Client: The target is an Lrp/AsnC family transcriptional regulator from Halobacteriales: MVRAFIMTRVETGHAEGVLAEVSGFERVTEAKVVAGDFDLVVEAEGEEVYDVLHSASNAIRGLTHVVDTKTYVCLE

The starting nanobody, numbered sequentially, is: QVQLQESGGGLVQPGGSLRLSCAASGSISSLDVMGWYRQPPGKQREWVATITSRGKLYYADSVKGRFAISRDNAKNTVYLQMNDLKPEDTAVYYCNAVRDSSESWGQGTQVTVSS

A model of the two together, with the target as the first chain:
């Protein structure tokens, strides 16, 4: 299992809606609204790094109200 | 990519009810989420409600207790039951659906709440 944190920046006013949407993704294990440079922190899991990048990170980036993402793959 | 079509909008008095429908061109059982957004006159689109593939429901604070989202997989349709409607609920209502990296939006249905 590979874990990752996907920092997500959303359009102003859309944190709740994006949180609800990403919370329904199969590979997402947790999501929280945060303060700082990003609006959400999303935790995801997959069998391989490829799964996390393509199935979670790219899916989140593809949502209409998501501005940007930055993915941190856990090494331990 | 699934195609989505909303229906059920109209003119209603404050305190009234409407049920919106969103028909999908394909099976909705494989979608990660479906939901409703609305765009009030002169304002940006705002989130209303979301239903996940496992049936979990989420609502914006402004509609909690008044609106109910549901889905019928056999009819490939998601619904938004809107009760106790207020003038501030006036908007074009859009449904959306997400599967993996693919997001689809409907063309919208107008809801007007006015005396």
């Amino acid at each position: 299992m590979v874990r990752a944190f996907i920092m997500t920046r959303v359009e102003t006013g859309h944190a709740e809606g994006v949180l609800a949407e990403v919370s329904g993704f199969e590979r997402v294990t947790e999501a929280k609204v945060v303060a700082g440079d990003f609006d959400l922190v999303v935790e995801a899991e997959g069998e391989e790094v490829y799964d996390v990048l393509h199935s979670a990170s790219n899916a989140i980036r593809g949502l209409t109200h998501v501005v940007d993402t930055k993915t941190y793959v856990c090494l331990e | 990519q699934v195609q989505l079509q909303e229906s059920g909008g109209g003119l209603v008095q404050p305190g009234g009810s409407l049920r919106l429908s969103c028909a999908a061109s394909g099976s909705i059982s494989s979608l990660d989420v479906m939901g409703w957004y609305r765009q009030p006159p002169g304002k940006q689109r705002e989130w209303v409600a979301t239903i996940t593939s496992r049936g979990k429901l989420y609502y914006a604070d402004s509609v909690k207790g008044r609106f109910a989202i549901s889905r019928d997989n056999a009819k490939n349709t998601v619904y938004l039951q809107m009760n106790d409607l207020k003038p501030e609920d006036t908007a074009v209502y859009y449904c959306n659906a997400v599967r993996d990296s693919s997001e689809s939006w409907g063309q919208g249905t107008q809801v007007t709440v006015s005396s």

Consultant: All structures and outcomes here are computed, and none has been tested by experiment.

Client: The first round is D32Y, in the nanobody's CDR1, where the aspartate rests against target F25. What happens?

Consultant: Predicted affinity falls sharply, and no reliable pose emerges. An aromatic partner for F25 sounds attractive, but the ring may be too bulky.

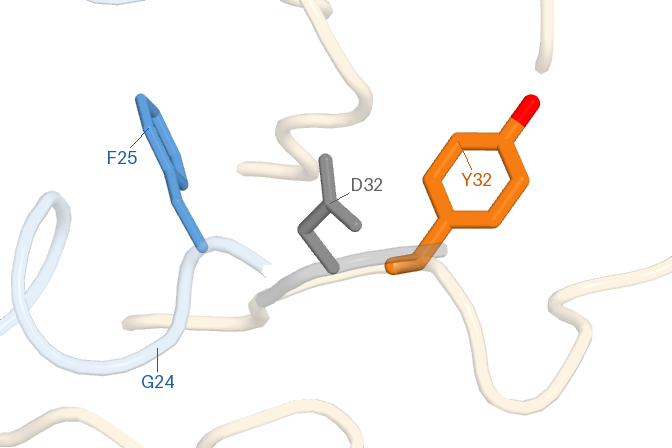
D32Y near target G24 and F25, with the old side chain gray, the new orange and the target blue. Here and below, any dashes link polar atoms that lie close in one sampled model; the text goes by what most predictions agree on, which may be fewer bonds.

Client: What about Y58Q in CDR2? The tyrosine lies against target A20.

Consultant: That is expected to be a much weaker binder, with uncertain placement. Flexible, polar glutamine probably covers alanine's methyl group less well than a flat ring.

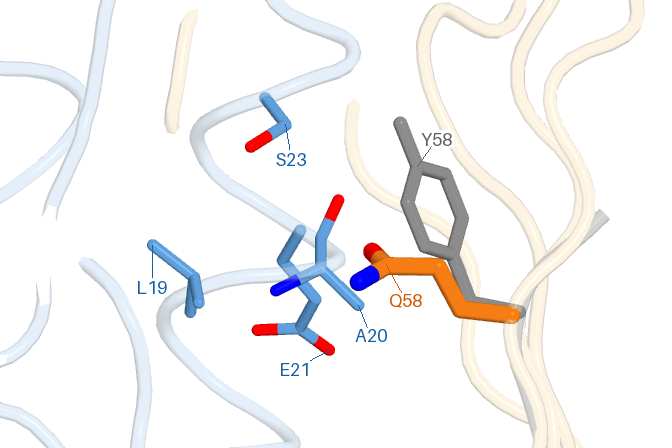
Y58Q laid onto the earlier pose, near target A20 and S23.

Client: Next come T50Q and N96R. T50 in CDR2 touches target A20, and N96 in CDR3 hydrogen-bonds to target E21.

Consultant: The pair is far inferior by the score and docks unconvincingly. Arginine could complement E21, but either longer side chain might crowd the interface.

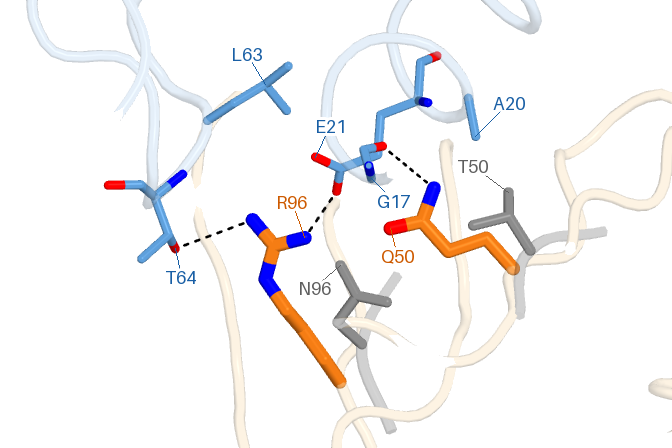
T50Q and N96R near target A20 and E21.

Client: And Y58S with E103K? Y58 covers target A20. E103 in CDR3 touches target L63, hydrogen-bonds to T64 and sits near the like-charged E21.

Consultant: Predicted affinity drops steeply, leaving no dependable pose. Losing the ring again could explain it, so lysine's own effect is unknown.

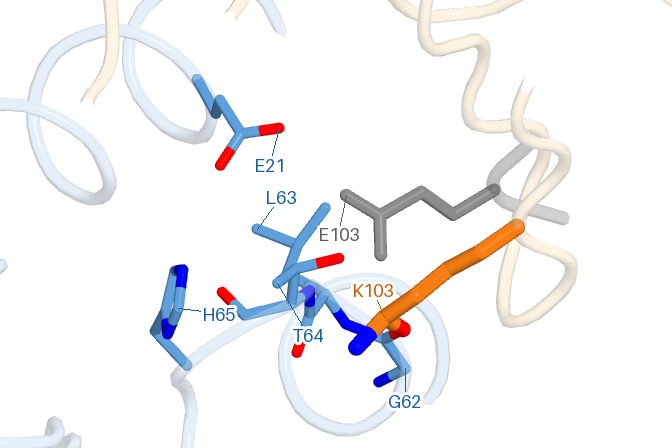
E103K near target E21, L63 and T64.

Client: How does T50N fare alone, at the contact with target A20?

Consultant: It is far inferior by the score, with no settled binding mode. Asparagine lacks threonine's branched shape and methyl group, which may suit this spot.

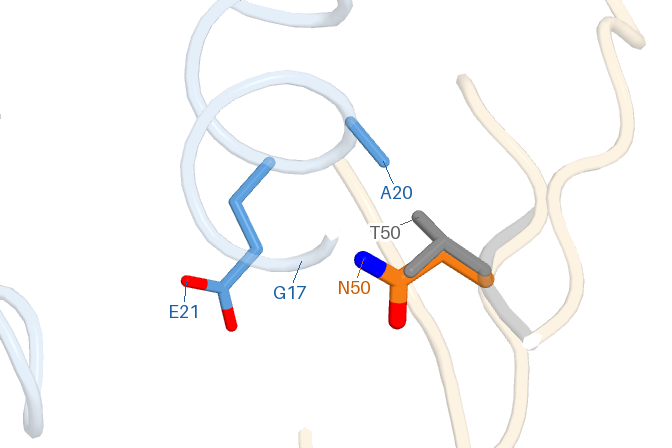
T50N near target G17, A20 and E21.

Client: And D32Q, replacing the aspartate against target F25?

Consultant: Predicted affinity decreases, and the pose is uncertain. Glutamine is slimmer than tyrosine but may still reach too far.

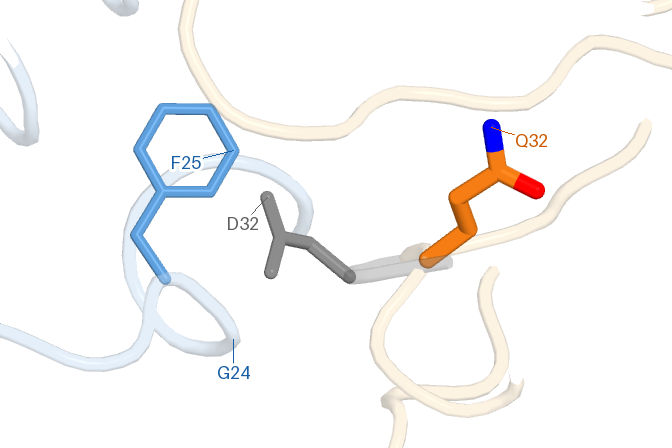
D32Q near target G24 and F25.

Client: T50I keeps a branched side chain where threonine meets target A20. The result?

Consultant: A much weaker binder is expected, again without a trustworthy pose. Branching alone seems insufficient; threonine's size or hydroxyl may matter too.

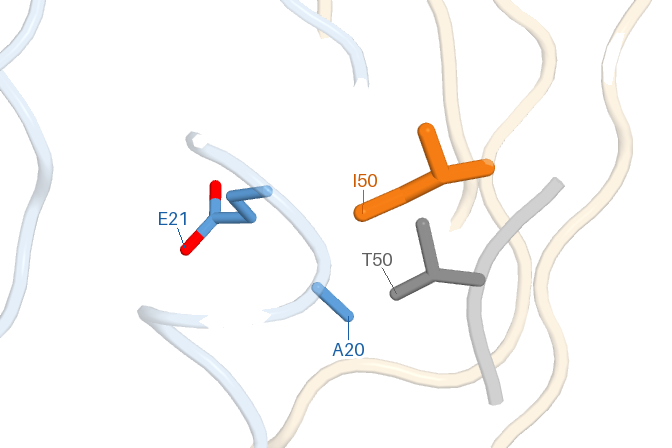
T50I near target A20 and E21.

Client: What of S101I in CDR3? The serine only grazes target H54, N58 and A59.

Consultant: Predicted affinity is essentially unchanged, so the baseline stays. Isoleucine packs against all three, but covering this partly polar patch apparently adds little.

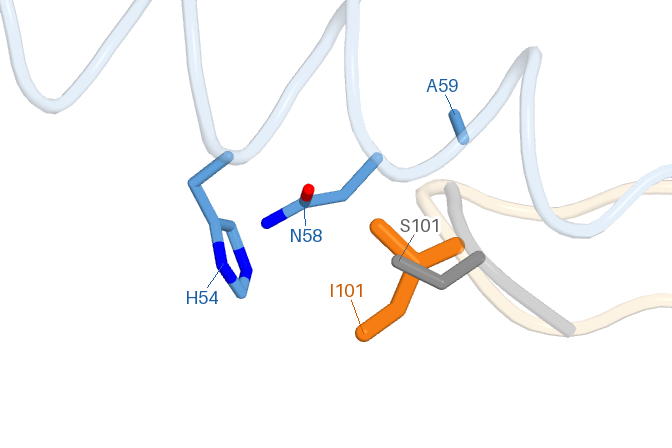
S101I near target H54, N58 and A59.

Client: Now V33N with T50S. V33 in CDR1 contacts target E21 and G24, while T50 meets A20.

Consultant: Predicted affinity falls a long way, and the placement is unreliable. Losing threonine's methyl could be responsible, though the mutations cannot be separated.

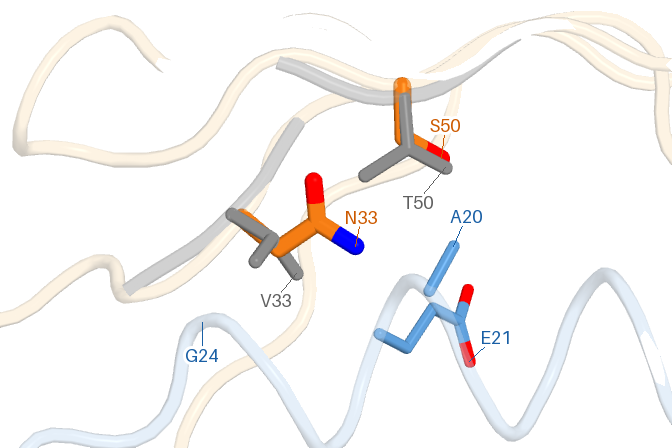
V33N and T50S laid onto the earlier pose, near target A20, E21 and G24.

Client: What does D32M do at the contact with target F25?

Consultant: It is far inferior by the score and finds no convincing pose. Polar or greasy, longer side chains seem to fit poorly here.

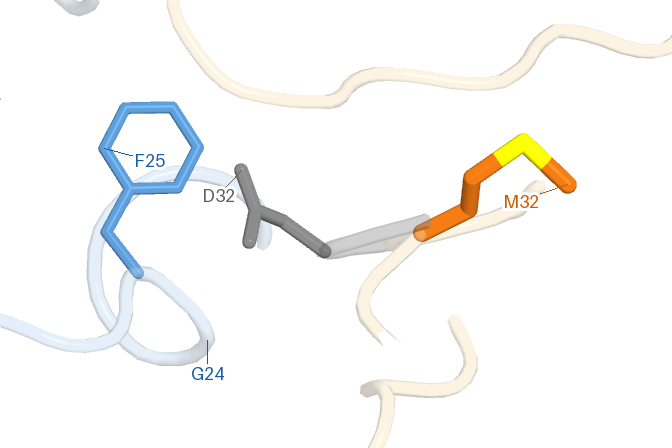
D32M near target G24 and F25.

Client: And S53G in CDR2, where the serine has no lasting target contact?

Consultant: Predicted affinity rises, and S53G enters the baseline. Glycine makes no lasting contact either, so contacts don't explain this. Perhaps it lets the loop turn more comfortably.

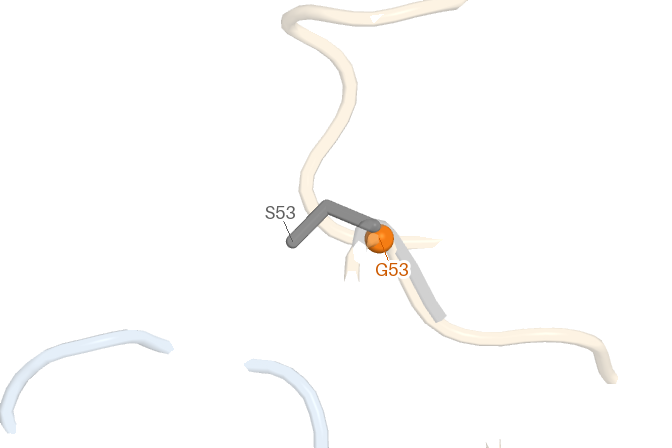
S53G, with no target residue close enough to draw.

Client: On that baseline, what about V33A with S101F? V33 touches target E21 and G24, and S101 now leans on A59.

Consultant: The pair is expected to be a weaker binder. Alanine only brushes E21, which nanobody V98 now contacts, while phenylalanine lies against target S55, N58 and A59. Either mutation could account for the loss.

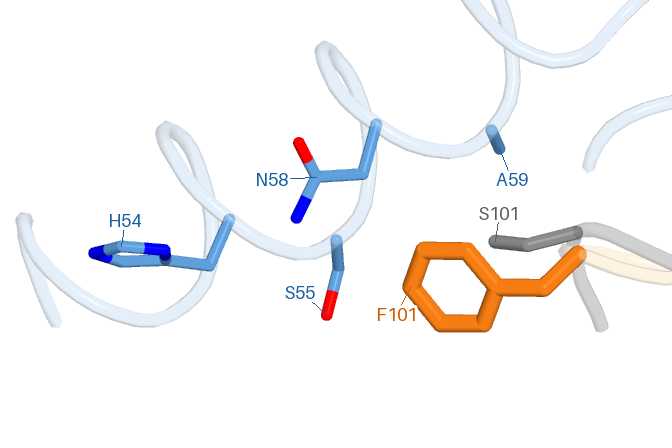
S101F near target S55, N58 and A59.

Client: Then V33I with T50K, where valine meets target E21 and G24, and threonine meets A20?

Consultant: Predicted affinity decreases greatly, with no credible pose. Lysine is a likely cause, since every variant lacking T50 fares badly, but isoleucine may contribute.

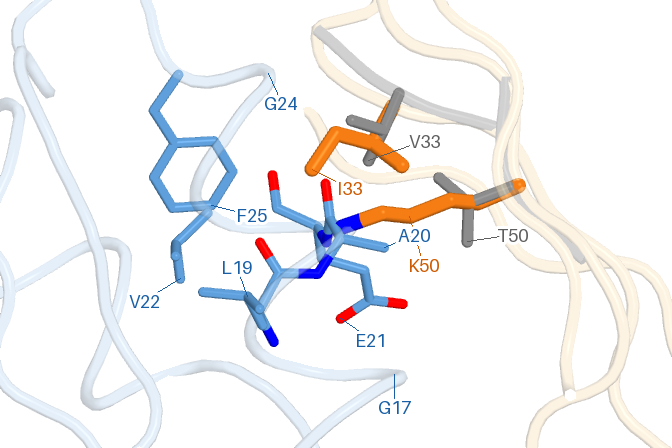
V33I and T50K laid onto the earlier pose, near target A20, E21 and G24.

Client: How about D32N with E103Q? D32 touches target F25, while E103 contacts L63 and T64, close to E21.

Consultant: Predicted affinity increases, and both join the baseline. Q103 keeps the L63 and T64 contacts, hydrogen-bonds to E21 and makes a backbone hydrogen bond with target G62. N32 leaves F25, which V33 now touches. Nanobody N96 loses its bond to E21, and S101 its packing on A59. Replacing charge repulsion with a hydrogen bond is a plausible reason, though neither mutation is tried alone.

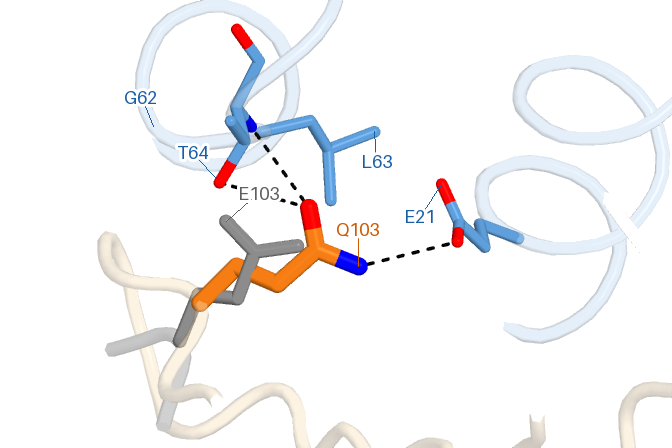
E103Q near target E21, G62, L63 and T64.

Client: Next is D100S in CDR3, where the aspartate hardly reaches target A59.

Consultant: That is inferior by the score. Serine skims target F25 and A59, and N96 regains its bond to E21. However, V33 loses its packing on E21 and F25, and nanobody Y37 on target H14. The aspartate may help hold the loop's shape.

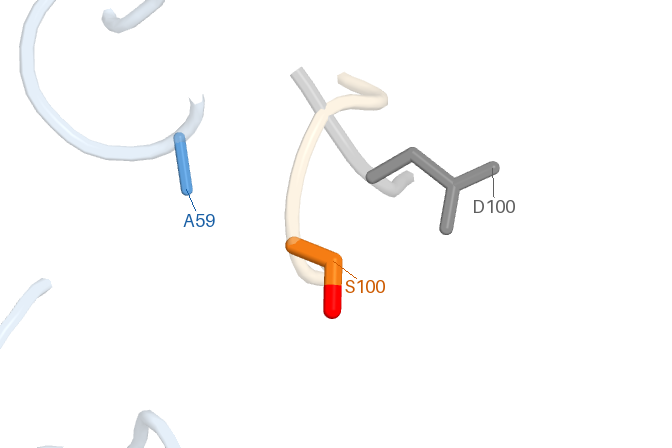
D100S near target A59.

Client: And V33S? The valine currently sits against target E21, G24 and F25.

Consultant: It is expected to be a stronger binder and becomes the baseline. Serine scarcely touches E21, but N32 settles against F25 and Y58 reaches target S23. A small polar residue may sit more easily beside the glutamate and let its neighbours close in.

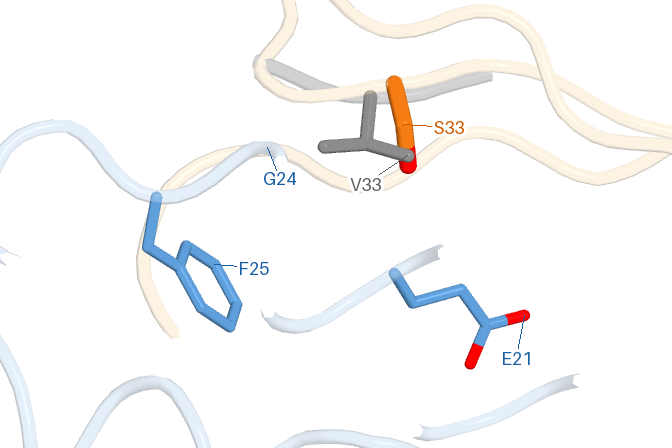
V33S near target E21, G24 and F25.

Client: What about D100Y with Q103L? D100 grazes target F25 and A59. Q103 hydrogen-bonds to E21 and T64 and touches L63.

Consultant: Predicted affinity falls heavily. Tyrosine packs against target F25, E26 and S55 and hydrogen-bonds to the backbone of E26 and R27, while leucine keeps only packing on T64. N96 and V98 pick up E21, and Y37 loses H14. The lost glutamine hydrogen bonds may outweigh the gains, though replacing D100 could also hurt.

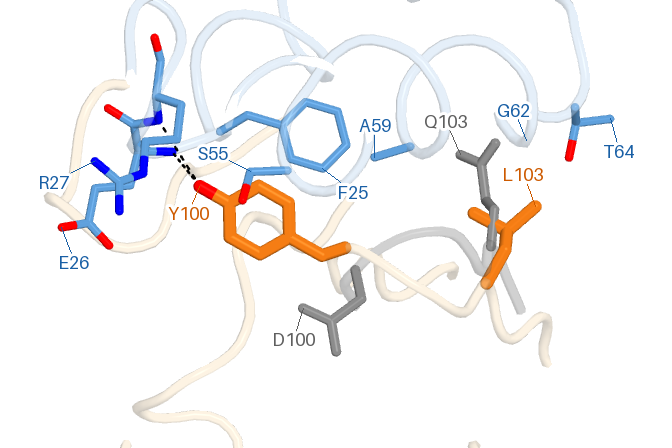
D100Y and Q103L near target F25, E26, R27 and T64.

Client: Which design comes out best overall?

Consultant: The one carrying D32N, V33S, S53G and E103Q, with a confidently modelled interface and predicted affinity far above the start: QVQLQESGGGLVQPGGSLRLSCAASGSISSLNSMGWYRQPPGKQREWVATITGRGKLYYADSVKGRFAISRDNAKNTVYLQMNDLKPEDTAVYYCNAVRDSSQSWGQGTQVTVSS

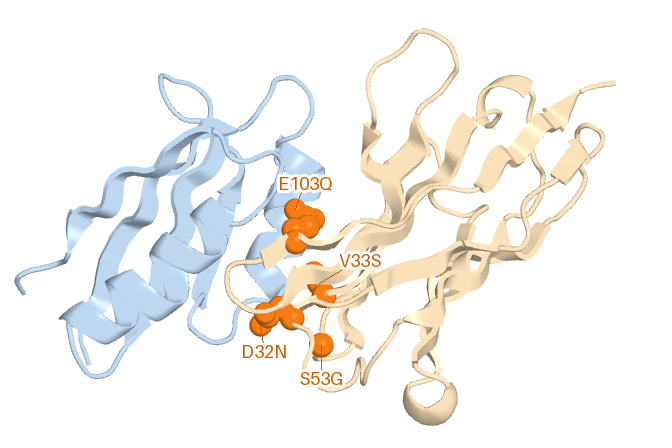
The final complex, with the target pale blue, the nanobody pale orange and the changed side chains as orange spheres.

Client: So what does this target want from a binder?

Consultant: The predictions favor close cover of the target helix from E16 to G24, by nanobody W47, T50, T52 and Y58. They favor threonine at 50 and an aromatic ring at 58, both against A20. Target E21 takes hydrogen bonds from neutral partners, Y37 and Q103, and Q103 and W105 both bond to T64. Nanobody V98 gives hydrophobic cover to F25 and L63. Framework Q44 and R45 hydrogen-bond to target T12 and H14, although those positions are never varied.

The predictions also favor a short residue at 32, serine at 33, glycine at 53 and aspartate at 100. They argue against longer side chains at 32, replacing T50 or Y58, and probably an acid or a purely hydrophobic residue at 103. Extra bulk at 101 adds contact with no predicted benefit.